Student: What is the starting design, and how does it sit on its target?

The target is peptide deformylase from the Terrabacteria group: MLTMDDIIREGHPTLRKTAEPVDLPPSQEDQNTLNDMMQFLVHSQDPETAEKYSLRPGVGLAAPQINVSKRMLVMRTTDQNDEIIEYAFFNPKIISHSAETTYLDSGEGCLSVDRNVEGIVPRYARIKIEAYDADGNKVVKRLRGFLSIVFQHELDHLNGIMFYDRIEGDDPYKKPLPPGEIIKVNNDDGPLL

The starting binder is a 63-residue miniprotein: MIVYIDADLYRSDFWAVPVYKMARKIIKKYPDVTFIVKPGEASDRVYKVLKKYFGKKVKIYKE

Predicted structure:
Amino acid sequence: MLTMDDIIREGHPTLRKTAEPVDLPPSQEDQNTLNDMMQFLVHSQDPETAEKYSLRPGVGLAAPQINVSKRMLVMRTTDQNDEIIEYAFFNPKIISHSAETTYLDSGEGCLSVDRNVEGIVPRYARIKIEAYDADGNKVVKRLRGFLSIVFQHELDHLNGIMFYDRIEGDDPYKKPLPPGEIIKVNNDDGPLL
Amino acid sequence: MIVYIDADLYRSDFWAVPVYKMARKIIKKYPDVTFIVKPGEASDRVYKVLKKYFGKKVKIYKE
Repeated sequence: MLTMDDIIREGHPTLRKTAEPVDLPPSQEDQNTLNDMMQFLVHSQDPETAEKYSLRPGVGLAAPQINVSKRMLVMRTTDQNDEIIEYAFFNPKIISHSAETTYLDSGEGCLSVDRNVEGIVPRYARIKIEAYDADGNKVVKRLRGFLSIVFQHELDHLNGIMFYDRIEGDDPYKKPLPPGEIIKVNNDDGPLL
Repeated sequence: MIVYIDADLYRSDFWAVPVYKMARKIIKKYPDVTFIVKPGEASDRVYKVLKKYFGKKVKIYKE
């Protein structure tokens, strides 16, 4: 079971590396790692388990954050009807994106960053992604809204990029161009697919 | 009813989303709830998110 002790923090060199592709079909070890990452999100979102193990609630996790320099990411959130959405990907990539940008209006944070960082993080508003699921099957998905933001955050970890690298240094709240829809935490249009 | 919020639980990726969803569920069940944000490193930002989205609906204070 992954805990907060397994989450490496800002300054650890693995967070700044480009992660290596996962061999396909995935090994049992890589499948176990991907599953453990998803289970971390499940446990962190369960109030009883999160309290017992002092877990911080999370909606995304990338393998470099557990000191595994491989191209794996997981996402778990709920839609407006509280239906669960789970994605677990090997070798994820963006194959096309919108011209418009977006951002989460409250800014971003990271399990690996122990300080508050002010500012908005510009993201592509809509993306088309290619990845492989836990069984090694190719998947193609279109993501928008919150799911698009989360995927891009986790994909950046695979490239050694922290969210605050993308914050405008001179004006942390400068709106990105060309502007798209701003994603708010109360926006129930977000996590489709 | 009074709900105390441990702000340090919300030091995570996209922290504002779990905060919003937790509060929305509580308000739906208990429309007259008062939130009190406990002292902590994340208290100011959790308070700001709650105030922004629910400040017109329920009472929200920092402890």

Tutor: The structures and binding outcomes here all come from computer models, with nothing measured. The binder's loop from Tyr10 to Phe14 lies along target loops around Pro57 and Cys110, with Phe14 among the target's Val59, Phe146, Ile149 and Val150. Its first helix meets target Phe146, Val185 and Asp82, and its second reaches Asn116 and Asp105. Each step modifies the running best, initially this design.

Student: Does changing binder Leu9 to Lys make the association less stable?

Tutor: No, it is predicted to become far more stable. In the binder's loop, Leu9 only grazes target Leu55, Arg56 and Pro57, whereas lysine forms a salt bridge with Glu51. The gain probably comes from giving an underused position a charged partner. Lys9 is kept.

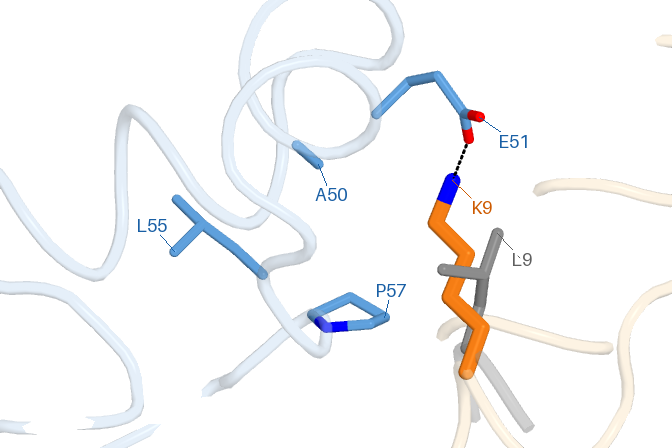
Leu9 to Lys, with the old side chain gray, the new one orange, and target residues, including Glu51, Leu55 and Pro57, blue. Throughout, dashed lines are the polar contacts of just the one model drawn; the text follows the consensus of the predictions, so the two can differ.

Student: Does Tyr20 to Leu make this a better binder?

Tutor: No, the prediction is a worse one. From the first helix, Tyr20 rests against target Val185 and Asn186, while leucine touches only Val185. Binder Arg24 also loses its salt bridge to Asp82. The smaller side chain may cover this patch too poorly, and tyrosine stays.

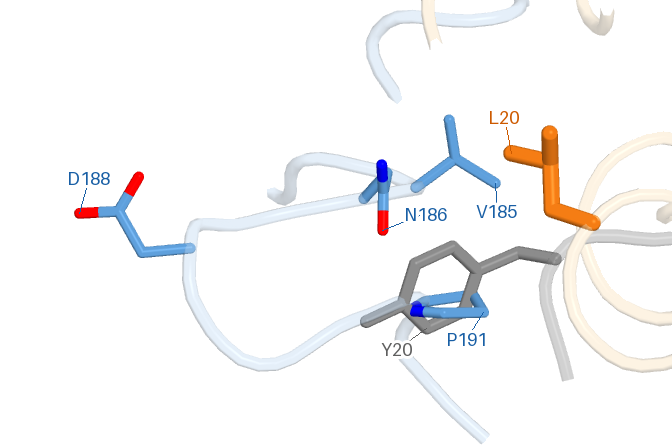
Tyr20 to Leu, with target Val185, Asn186, Asp188 and Pro191.

Student: Is the Val17 to Asn variant a weaker or stronger partner?

Tutor: Far weaker, the model suggests. Val17, also in the first helix, sits against target Phe146 and Val185, and asparagine retains only Phe146. An amide probably pays for shedding water between these nonpolar residues without gaining a hydrogen bond. Valine remains.

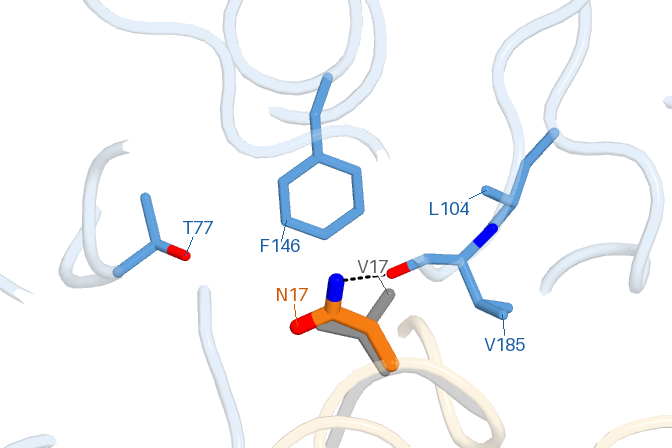
Val17 to Asn, with target Leu104, Phe146 and Val185.

Student: If the binder carried Asp13 to Gln and Ala16 to Gly, would binding get stronger?

Tutor: No, it is predicted to weaken greatly. In the running best, loop residue Asp13 hydrogen-bonds to the backbone of target Val59, Gly60 and Gly109, though it sits near the like-charged Glu154. Glutamine bonds to Glu154 and Gly60 but gives up the Val59 and Gly109 bonds. Position 16, in the first helix, only brushes target Ser106 either way. The lost bonds may matter, but this step cannot separate the substitutions. Both are dropped.

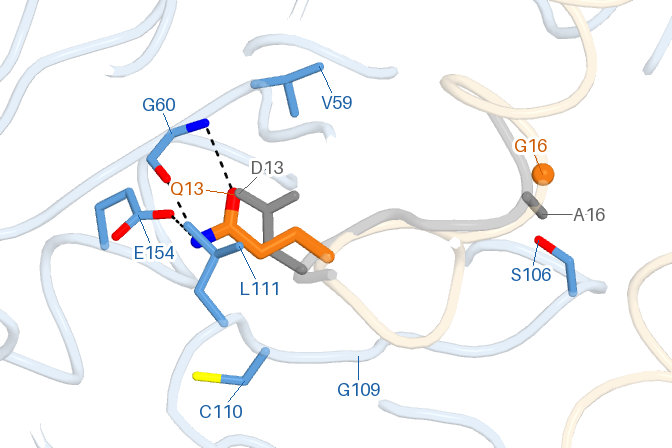
Asp13 to Gln and Ala16 to Gly, with target Val59, Gly60, Ser106, Gly109 and Glu154.

Student: Do Ser12 to Thr and Pro18 to Val make the association less stable?

Tutor: No, the computed association becomes more stable. Thr12 preserves the loop's hydrogen bonds to the backbone of target Pro57 and Cys110, and now nestles against Pro57 rather than Leu111. Val18, in the first helix, touches Pro57 as proline does. A snugger fit around Pro57 is plausible, though neither substitution can be credited alone. Both carry forward.

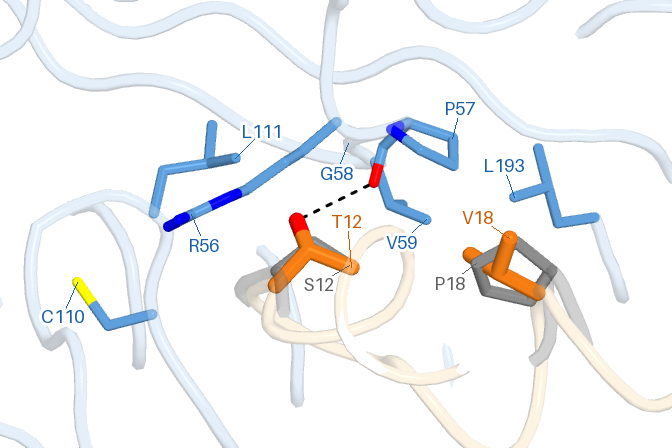
Ser12 to Thr and Pro18 to Val, with target Pro57, Cys110 and Leu111.

Student: Does Asp13 to Asn make this a better binder?

Tutor: Yes, it is predicted to. Asparagine keeps the bonds to the backbone of target Val59, Gly60 and Gly109 and removes the negative charge beside Glu154. The likely benefit is relief from repulsion with almost no change of shape. Binder Lys21 also gains hydrogen bonds to Thr77 and Thr78. Asn13 joins the running best.

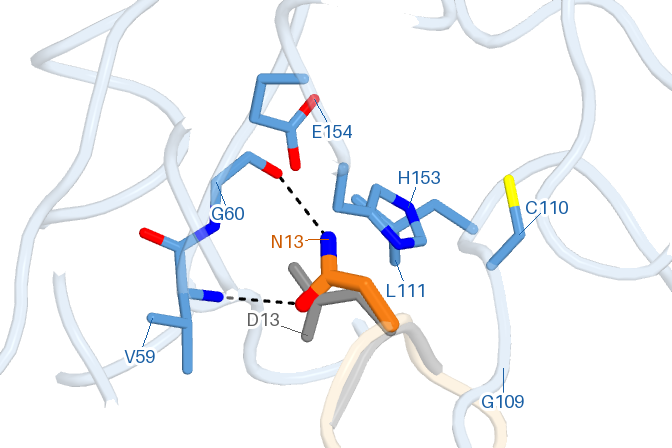
Asp13 to Asn, with target Val59, Gly60, Gly109 and Glu154.

Student: With Phe14 to Met and Tyr20 to Lys, is the binder a weaker or stronger partner?

Tutor: Weaker, going by the prediction. Methionine reaches the same pocket residues as phenylalanine, including target Val59, Leu104, Phe146 and His153. Lys20 trades tyrosine's contact with Pro191 in this model for contacts with Asn186 and Asn187, including a bond to the Asn186 backbone. Flexible chains may fit less firmly than rings, but the contacts don't reveal which substitution costs more. Neither is kept.

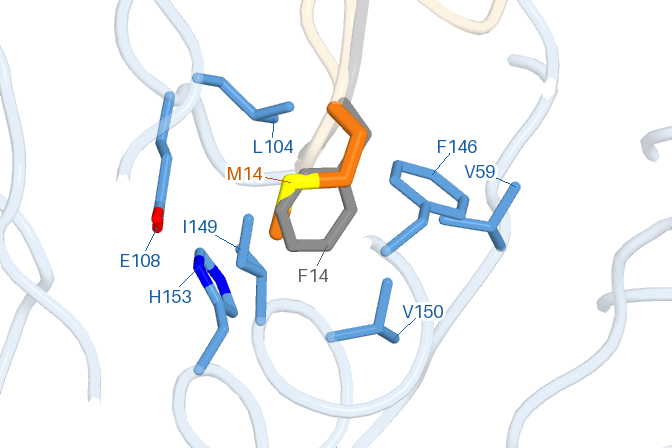
Phe14 to Met, with target Val59, Leu104, Phe146, Ile149 and His153.

Student: If the binder carried Asn13 to Gln, would binding get stronger?

Tutor: No, the model has it weakening instead. Glutamine holds the bonds to target Gly60 and Gly109 but loses the one to Val59, and neighboring binder Thr12 loses its backbone bond to Cys110. Both amides are neutral, so the extra length probably displaces the loop. Asn13 stays.

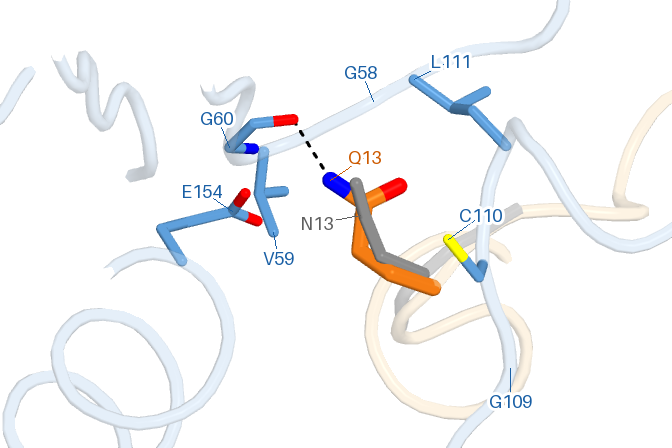
Asn13 to Gln, with target Val59, Gly60, Gly109 and Cys110.

Student: Do Phe14 to His and Arg45 to Phe make the association less stable?

Tutor: Yes, far less stable in the prediction. No reliable bound arrangement emerges, so there are no new contacts to read. Histidine would put a polar ring in a largely nonpolar pocket, and phenylalanine in the second helix cannot reproduce arginine's hydrogen bond to target Asn116. Either could contribute, and both are discarded.

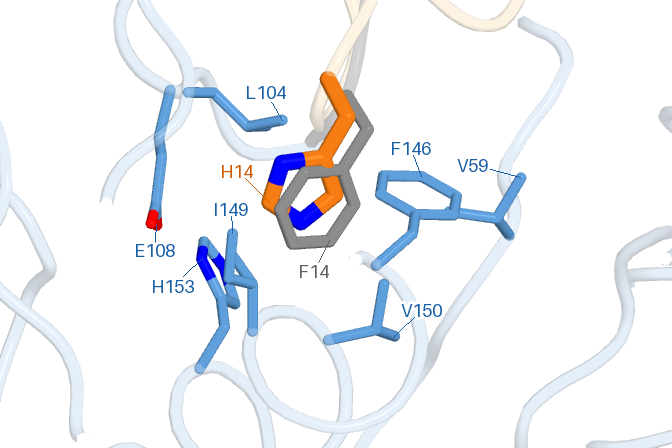
Phe14 to His, with target Val59, Phe146, Ile149, Val150 and His153.

Student: Does Arg45 to Thr make this a better binder?

Tutor: No, a worse one is predicted. Arginine lies against target Asn116 and hydrogen-bonds to it, while threonine makes no lasting contact, presumably being too short. Binder Glu41 loses its backbone bond to Asn116 as well. Arginine is retained.

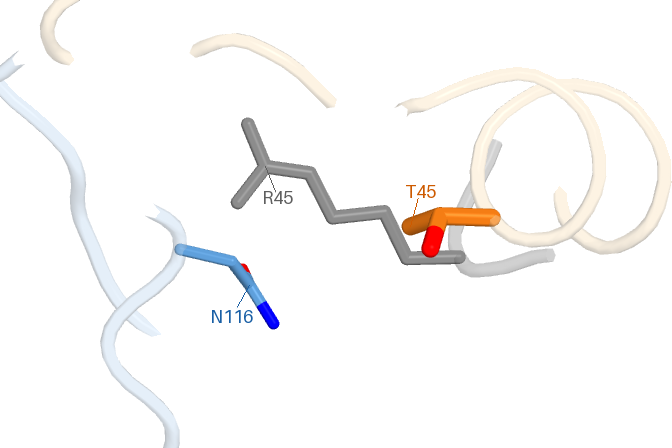
Arg45 to Thr, with target Asn116.

Student: Is the variant with Asn13 to Ser and Ala42 to Val a weaker or stronger partner?

Tutor: Much weaker, it appears from the model. Serine bonds to the backbone of target Leu111 in place of Val59, Gly60 and Gly109, and binder Phe14 loses touch with Ile149. In the second helix, Val42 presses on Asn116, which alanine hardly reaches. The disturbed loop is a likely cause, although valine's share is unknown. Neither carries forward.

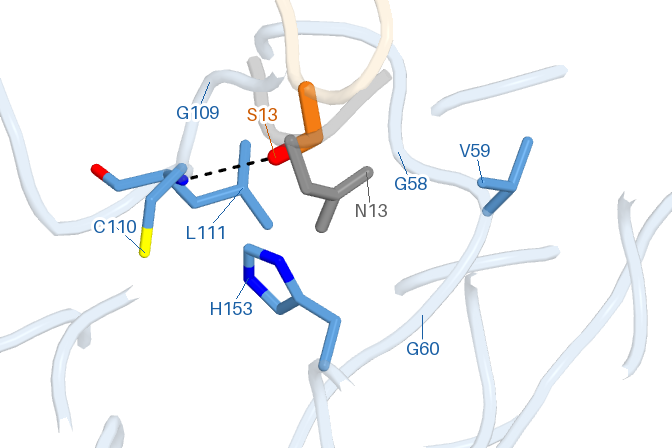
Asn13 to Ser, with target Val59, Gly60, Gly109 and Leu111.

Student: If the binder carried Thr12 to Ser and Arg24 to Lys, would binding get stronger?

Tutor: No, it would be expected to weaken. Ser12 retains its contacts with target Pro57 but lacks the Cys110 backbone bond, though serine makes that bond in an earlier design. In the first helix, Lys24 loses arginine's salt bridge to Asp82, and binder Lys28 loses its bridge there too. Positive charge alone seems insufficient, but the two effects are entangled. The running best stands.

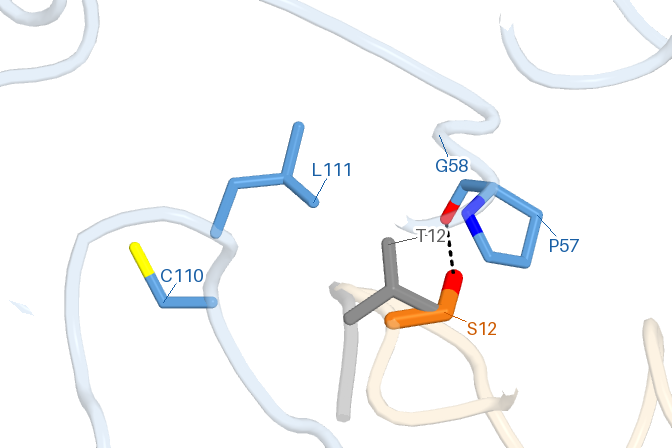
Thr12 to Ser, with target Pro57, Gly58, Cys110 and Leu111.

Student: Do Ala16 to Gly and Glu41 to Asn make the association less stable?

Tutor: No, predicted stability rises. Gly16 has only glancing contact with the target, and loop residue Asn41 makes the same backbone bond to Asn116 as glutamate. Binder Val17 and Val49 gain contact with target Val185, perhaps through a small shift, but the substituted residues' own contacts don't explain the result. Both are kept, so Gly16 is tolerated here despite its earlier showing alongside Gln13.

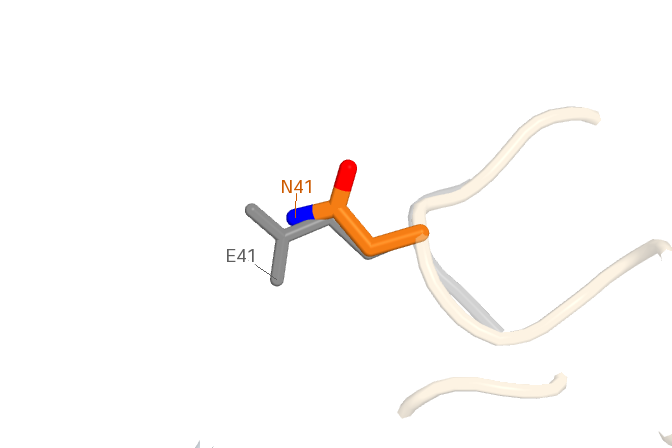
Glu41 to Asn, with no target residue near enough to be drawn.

Student: Do Tyr10 to Phe and Tyr20 to Glu make this a better binder?

Tutor: No, the computed result is far worse. In the loop, Phe10 leans on target Pro57 just as tyrosine does. Glu20 largely loses tyrosine's hold on Val185 and Asn186, and the binder's salt bridges to Asp82 disappear. An acid may be unwelcome near target Asp188, and leucine's result also points to position 20, though Phe10 is never tested alone. Both tyrosines stay.

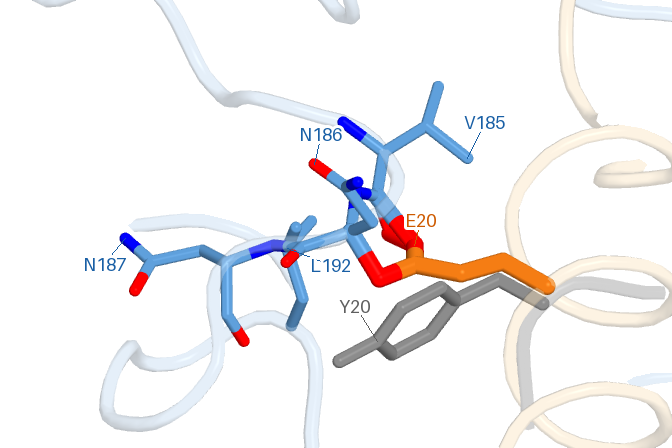
Tyr20 to Glu, with target Val185, Asn186, Asn187 and Leu192.

Student: Is the Arg45 to Tyr variant a weaker or stronger partner?

Tutor: Weaker, by prediction. Tyrosine touches target Asn116 and hydrogen-bonds to Glu118, but gives up arginine's bond to Asn116, and binder Val49 parts from Val185. As with threonine, losing the Asn116 bond may be what counts. Arg45 stays.

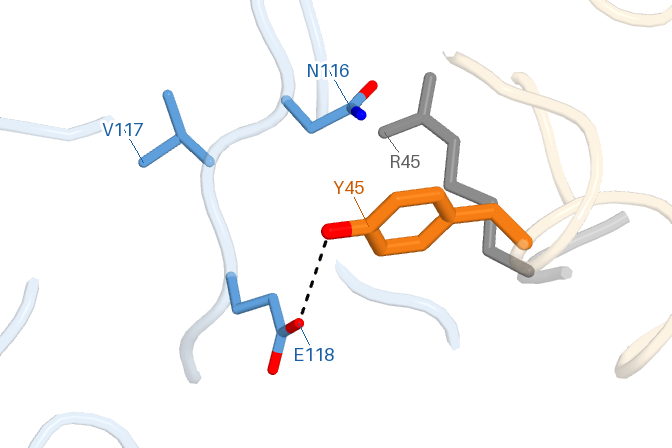
Arg45 to Tyr, with target Asn116, Val117 and Glu118.

Student: Which design is best overall?

Tutor: The one carrying Leu9 to Lys, Ser12 to Thr, Asp13 to Asn, Ala16 to Gly, Pro18 to Val and Glu41 to Asn. It is predicted to bind far better than the start, and its interface is modelled with confidence.

Its sequence is: MIVYIDADKYRTNFWGVVVYKMARKIIKKYPDVTFIVKPGNASDRVYKVLKKYFGKKVKIYKE

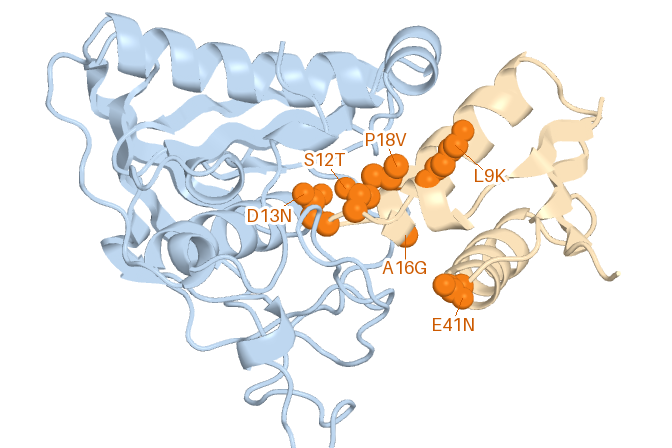
The final complex, with the target pale blue, the binder pale orange, and side chains that differ from the start as orange spheres.

Student: What does this target want from a binder?

Tutor: In the binder's loop, the predictions favor lysine at 9 to pair with target Glu51, and a neutral amide of asparagine's length at 13 to meet the backbone of Val59 and Gly60. They favor nonpolar valine at 17 against Phe146, tyrosine at 20 over Val185 and Asn186, and arginine at 45 bonding to Asn116. Combined substitutions give less direct support for Phe14 in the pocket, Thr12 and Val18 around Pro57, and Arg24 facing Asp82.

They argue against negative charge or extra length at 13, a polar amide at 17, giving up the ring at 20, and side chains at 45 that lose the bond to Asn116.